The target is the C-terminal domain-containing protein of the MurT type, a lipid II isoglutaminyl synthase (glutamine-hydrolyzing) subunit, from Kibdelosporangium phytohabitans. The site comprises one face of a helix and the strands and loops beside it. The binder is a 126-residue nanobody, numbered sequentially rather than by an antibody scheme. All structures and binding outcomes are computed predictions, not measurements.

Target sequence: MGCPPDPAADRIGTIAHVAGRYAIHQYGERSARLIPAKNPASWTEAIELARAEREPVVLAVNSRQADGNDMSWLWDVEFERLAGGNVTVTGERATPLAVRLRYANVRFRAEPDPVLAITNSGPGRPNVLADYTAFQSIRARGRNGAQ

Starting nanobody: EVQLVESGGGLVQAGDSLRLSCTASGRTFIVYSVAWFRQAPGKEREFVSVIDTLLGGTDYADSVRGRFSISADSAKNTVYLQMNSLKPEDTAVYYCAVPTWVTRNLREHLGDPEHWGQGTQVTVSS

Predicted structure:
Amino acid sequence: MGCPPDPAADRIGTIAHVAGRYAIHQYGERSARLIPAKNPASWTEAIELARAEREPVVLAVNSRQADGNDMSWLWDVEFERLAGGNVTVTGERATPLAVRLRYANVRFRAEPDPVLAITNSGPGRPNVLADYTAFQSIRARGRNGAQ
Amino acid sequence: EVQLVESGGGLVQAGDSLRLSCTASGRTFIVYSVAWFRQAPGKEREFVSVIDTLLGGTDYADSVRGRFSISADSAKNTVYLQMNSLKPEDTAVYYCAVPTWVTRNLREHLGDPEHWGQGTQVTVSS
């Protein structure tokens, strides 16, 4: 970390601020933080948050549009930072994500139903990192997320 | 929830072949790795073979290498174990299982599968 005040310190503070803005949702008796990410930079920021918290991580990718079929953006995300973590892969496009994680040498569990991915993620409060369509779908299935 | 159903077991003579099937059912599901184990009477369950259906790798226990072949048909959500040149020592209940963790090292975490089938009996008479 850099000396104060510098860009490195500012980035760390920005990540903590962004994390504090994400709402907690309920799925059965489990709670989860839902973190939408829209581009490789925001995915990398979400990964840093999840790594720092040492909680379970659920990665959800649906990517429903024609441009969303192009999964090359996965290779611009630093998934390697999740190595050694408790990672579950879910979503409609879980298979391309699984390929990316295999090349990142990140072990993972696979669960196609994202609500089961949350409830079966083990002890703790999972961070759910999701693209926009996965985020909306998962949020709609939770409670207390009616806002 | 994934349910695994094995089939294809039976009674055969030494030197014969059998093909076992493991079909995953339940909710729509993609299984990235499937392993076969076997358990002979009075013995511990032992690893037989594993397939990575995502990137295509396979591995085998030394006792079956060259005689057994594992393959997958993703359209049928099924993994096969082709067992050739069967010997009496291959007699066992054969189980398919889905490992808890998907990892680059195919044999990592094989001792902790999340889902098991109920097993199919293979008996090889001499």

Each step is compared with the parent sequence, meaning the best design so far.

## Step 1: S33Q+G57Q

Neither Ser33 in the binder's CDR1 nor Gly57 in CDR2 makes steady contact with the target. Once S33Q+G57Q is in the sequence, predicted affinity is higher, and both replacements are carried forward.

Gln57 hydrogen-bonds to target Arg102, which Gln33 grazes. Binder Leu54 also gains contact with Arg102, while Leu55 loses target Val99. The longer polar side chains probably help surround the arginine, although their contributions cannot be separated.

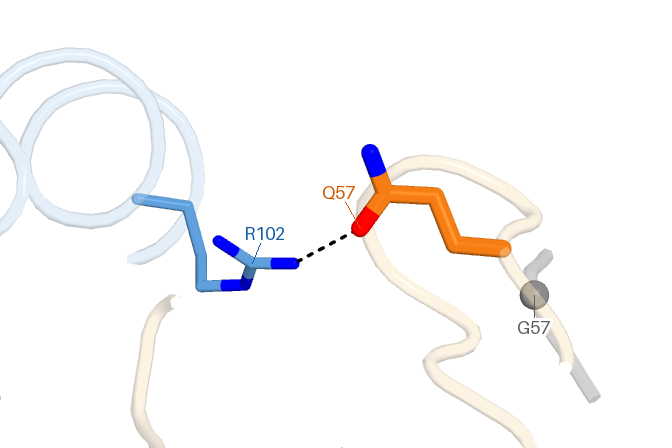
G57Q beside target Arg102, with the old side chain in gray, the new one in orange and the target in blue. Here and below, any dashes link polar atoms that lie close in one sampled model; the text goes by what most predictions agree on, which may be fewer bonds.

## Step 2: Y32A

Binder Tyr32 hydrogen-bonds to target Thr95, including its backbone, and lies against Thr95, Ala98, Phe108 and Ala110. With Y32A, the parent sequence is predicted to be by far the better binder.

Ala32 has no stable contact, and binder Leu54 loses target Arg102. A methyl group evidently cannot stand in for a ring that spans helix and strand and carries a hydrogen-bonding hydroxyl.

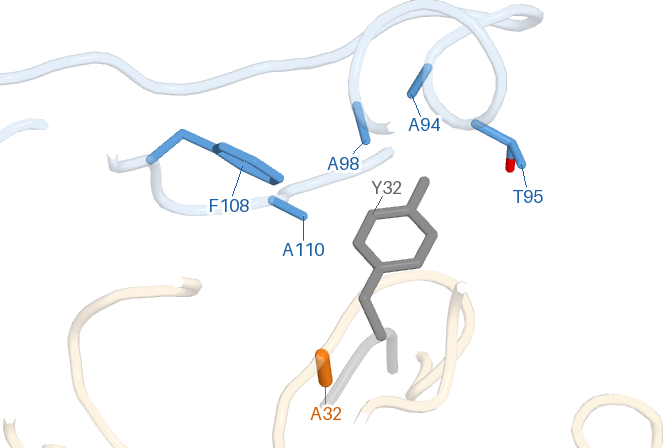
Y32A with target Ala94, Thr95, Ala98, Phe108 and Ala110.

## Step 3: T28A

Binder Thr28, in CDR1, only brushes target Pro112. With T28A, the modelled complex stays about as strong as before, and the parent sequence stands.

Ala28 makes the same marginal contact, suggesting that the threonine hydroxyl adds little at this edge.

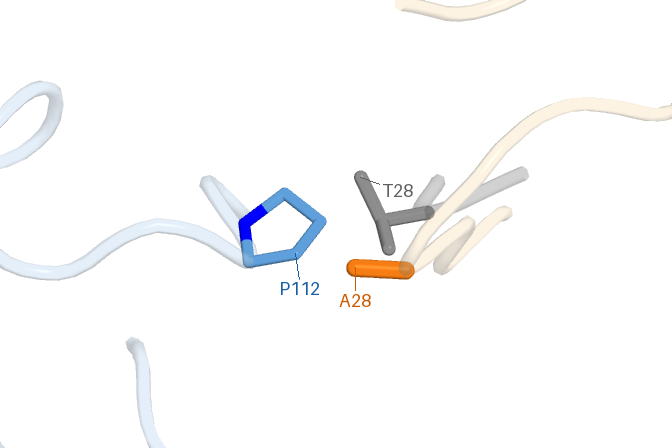
T28A near target Pro112.

## Step 4: L106V

Binder Leu106, in CDR3, makes glancing contact with target Arg102. When L106V is introduced, predicted binding is essentially no different, and the replacement is not kept.

The shorter valine has no steady contact, so the original one was probably dispensable.

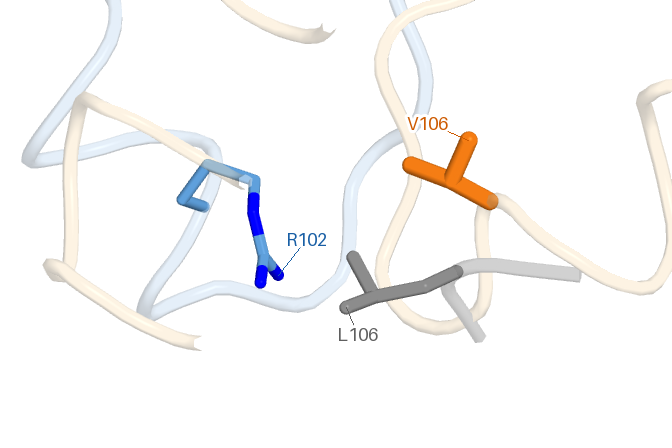
L106V near target Arg102.

## Step 5: T28V+L54I+V102M+T103E

Binder Thr28 brushes target Pro112, Leu54 covers Ala98, Val99 and Arg102, and Thr103 meets Arg107. Binder Val102 contacts target Arg102 and Phe108, forming a backbone-to-backbone hydrogen bond with the latter. Against the parent sequence, T28V+L54I+V102M+T103E is computed to bind more weakly and is discarded.

Most contacts persist, but Met102 lacks the contact with target Arg102, and binder Gln57 loses its hydrogen bond to that residue. A looser hold on the arginine may explain the decline, though no single replacement can be blamed.

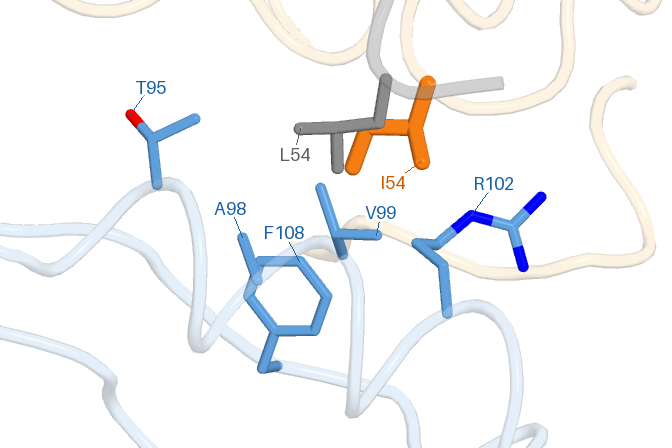
L54I with target Thr95, Ala98, Val99, Arg102 and Phe108.

## Step 6: R104G

Binder Arg104, in CDR3, rests against target Asn105. Following R104G, the target is predicted to be bound better than by the parent sequence, and the replacement is adopted.

Gly104 only grazes target Arg102, and binder Val102 loses its contact there, so the contacts do not explain the gain. Removing a positive charge near an arginine-rich surface may help, as may the backbone freedom of glycine.

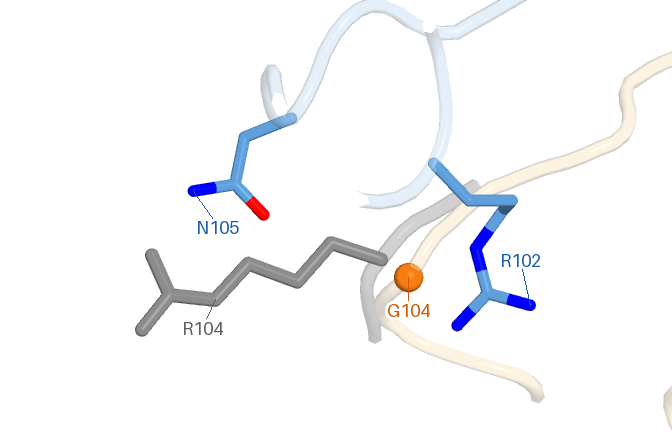
R104G with target Arg102 and Asn105.

## Step 7: D52N

Binder Asp52, in CDR2, forms a salt bridge with target Arg102. Once D52N is in place, predicted affinity is lower, and the aspartate stays.

Asn52 hardly reaches the arginine. Because asparagine is similar in size but neutral, the loss points to charge as the useful property.

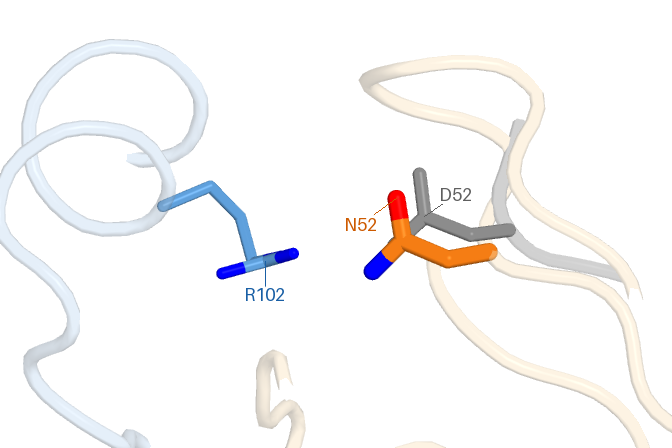
D52N beside target Arg102.

## Step 8: Y32H+L54I+L55I+T100I

Binder Tyr32 holds target Thr95, Ala98, Phe108 and Ala110. Binder Leu54 contacts target Ala98 and Val99, Leu55 contacts Arg102 and Tyr103, and Thr100 meets Arg109. With Y32H+L54I+L55I+T100I, the parent sequence remains much the better binder in the prediction.

The three isoleucines preserve their predecessors' contacts, and Ile54 adds target Arg102. His32, however, loses the hydrogen bonds to Thr95 and only skims the other three residues. Given step 2, the missing tyrosine is the likeliest cause, although it is not isolated here.

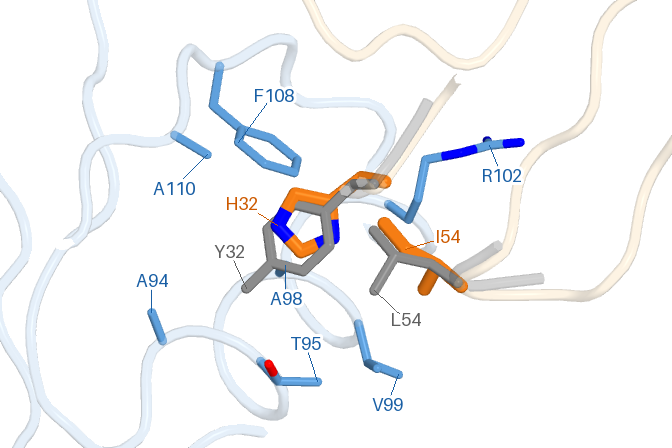
Y32H and L54I with target Ala94, Thr95, Ala98, Val99, Arg102, Phe108 and Ala110.

## Step 9: L54F

Binder Leu54 sits against Ala98 and Val99 on the target helix. Owing to L54F, the modelled complex weakens sharply, and leucine is retained.

Phe54 contacts target Thr95 and Arg102 instead, and binder Tyr32 loses a hydrogen bond to Thr95. The rigid ring appears too bulky for this small hydrophobic patch and seems to disturb the tyrosine.

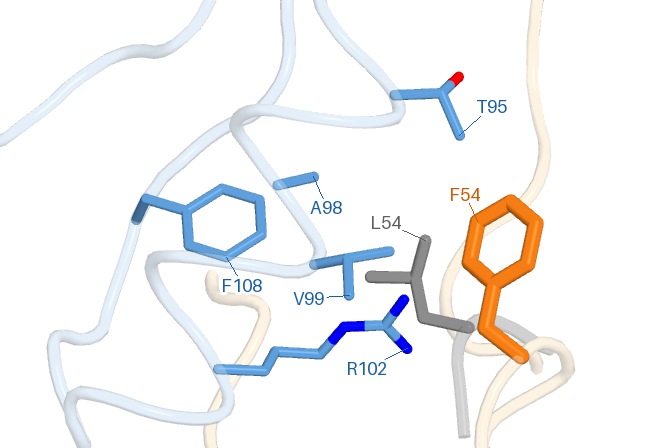
L54F with target Thr95, Ala98, Val99, Arg102 and Phe108.

## Step 10: W101Y

Binder Trp101, in CDR3, lies across target Asn86, Arg107, Phe108 and Arg109. When W101Y is introduced, the complex is predicted to be about as tight, and the parent sequence is unchanged.

Tyr101 keeps all but Asn86, while binder Val102 regains target Arg102. Either aromatic ring seems able to cover this stretch, where arginine side chains offer suitable surfaces for a flat partner.

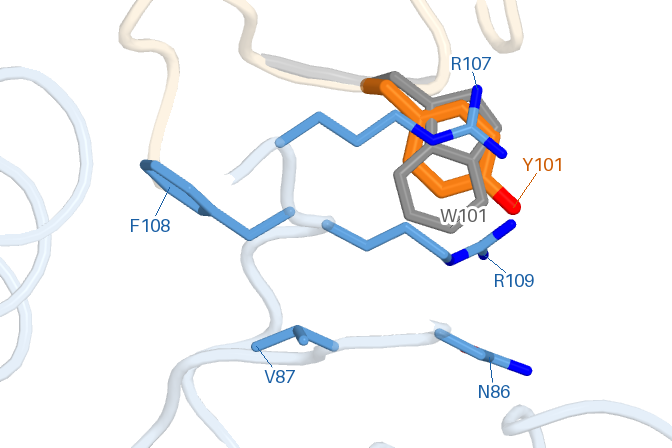
W101Y with target Asn86, Val87, Arg107, Phe108 and Arg109.

## Step 11: T28G+D52E+T100K+T103D

Binder Thr28 now rests on target Pro112, Asp52 pairs with Arg102, and Thr100 and Thr103 meet Arg109 and Arg107, respectively. Relative to the parent sequence, T28G+D52E+T100K+T103D gives stronger predicted binding, and all four replacements are carried forward.

Glu52 keeps the salt bridge and also lies along target Arg102. Asp103 contacts Arg107, a plausible charge match, though no salt bridge is seen. Gly28 only brushes Pro112, and Lys100 contacts Arg109 despite bringing like charges close. The gain belongs to the set, and individual members may be neutral or costly.

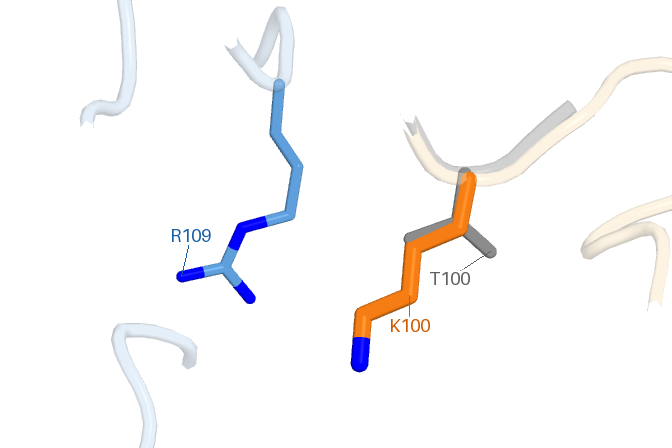
T100K beside target Arg109.

## Step 12: I30L

Binder Ile30, in CDR1, has no consistent target contact. Following I30L, the target is expected to be bound about as well as by the parent sequence, which is retained.

Leu30 reaches target Ala94 and Pro112. These peripheral contacts apparently add too little to matter.

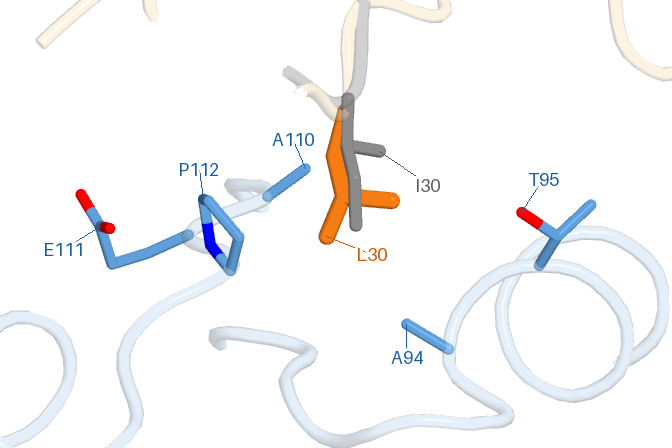
I30L with target Ala94, Thr95, Ala110, Glu111 and Pro112.

## Step 13: I30L+E52D

Binder Ile30 again starts without steady contact, while Glu52 lies along target Arg102 and forms a salt bridge with it. Once I30L+E52D is in the sequence, predicted affinity is roughly unchanged, and neither replacement is adopted.

Leu30 contacts target Ala94, Ala110, Glu111 and Pro112, while binder His109 loses Arg107. Asp52 preserves the salt bridge. Since I30L alone has little effect, either acid appears adequate at position 52.

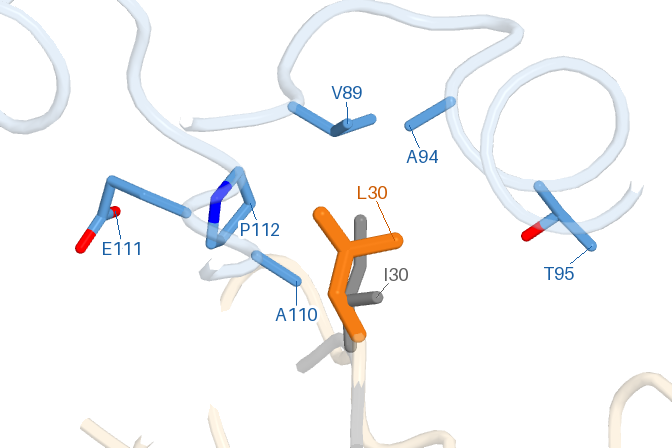
I30L with target Val89, Ala94, Thr95, Ala110, Glu111 and Pro112.

## Step 14: F29N+L55W+V102E+D103Y

Binder Phe29 grazes target Pro112, Leu55 contacts Arg102 and Tyr103, Val102 lies against Phe108 with a backbone hydrogen bond, and Asp103 meets Arg107. With F29N+L55W+V102E+D103Y, the parent sequence is predicted to be the far stronger binder and stays.

The variant cannot be placed reliably on the target, so its contacts cannot be interpreted. Added bulk at binder position 55, a charge beside target Phe108 and removal of the acid near Arg107 are all possible causes.

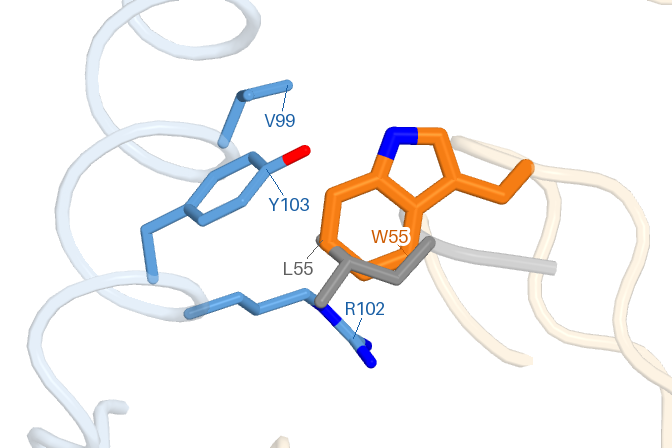
L55W with target Val99, Arg102 and Tyr103.

## Step 15: D103R

Binder Asp103 sits against target Arg107. Owing to D103R, the computed complex weakens greatly, and the replacement is rejected.

The binder shifts position, leaving Arg103 in faint contact with target Asn69. Binder Tyr32 loses its packing and backbone hydrogen bond with target Thr95, and His109 loses Arg107. A long, positive side chain facing the target's arginines plausibly displaces the loop through repulsion or crowding.

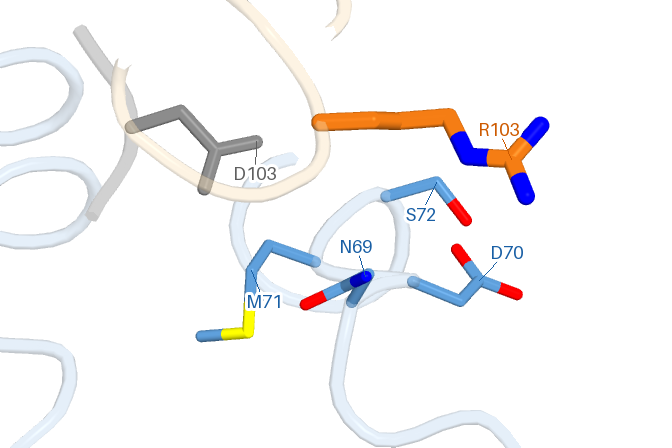
D103R with target Asn69, Asp70, Met71 and Ser72, with the old binder superimposed on the new pose.

## Final design and site preferences

The best design is that of step 11, carrying T28G+S33Q+D52E+G57Q+T100K+T103D+R104G. It is predicted to bind far better than the starting nanobody, and its interface is modelled with confidence.

Final nanobody: EVQLVESGGGLVQAGDSLRLSCTASGRGFIVYQVAWFRQAPGKEREFVSVIETLLGQTDYADSVRGRFSISADSAKNTVYLQMNSLKPEDTAVYYCAVPKWVDGNLREHLGDPEHWGQGTQVTVSS

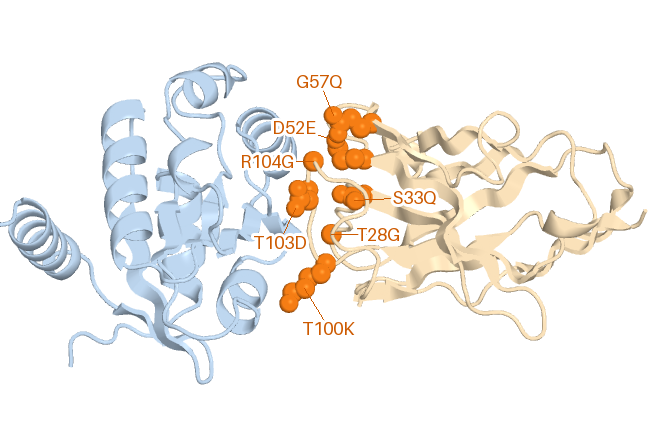
The final complex, with the target in pale blue, the binder in pale orange and side chains that differ from the start as orange spheres.

The predictions favor a tyrosine at binder position 32, bridging the target's helix and strand and hydrogen-bonding to Thr95. Around target Arg102, they favor an aspartate or glutamate at binder position 52, accompanied in the best design by a hydrogen bond from Gln57. Leucines at binder positions 54 and 55 cover the helix from target Ala98 to Tyr103.

In CDR3, tryptophan or tyrosine suits position 101, and Val102 supplies a backbone hydrogen bond to target Phe108. The small Asp103 and Gly104 complete the favored loop. Tested replacements at binder positions 28, 30 and 106 matter little on their own.

The predictions argue against shrinking binder Tyr32, neutralizing position 52, placing phenylalanine at 54, or having arginine at 103 or 104. Positive charge near this arginine-rich site calls for caution, although Lys100 shows that it can be accommodated at some positions.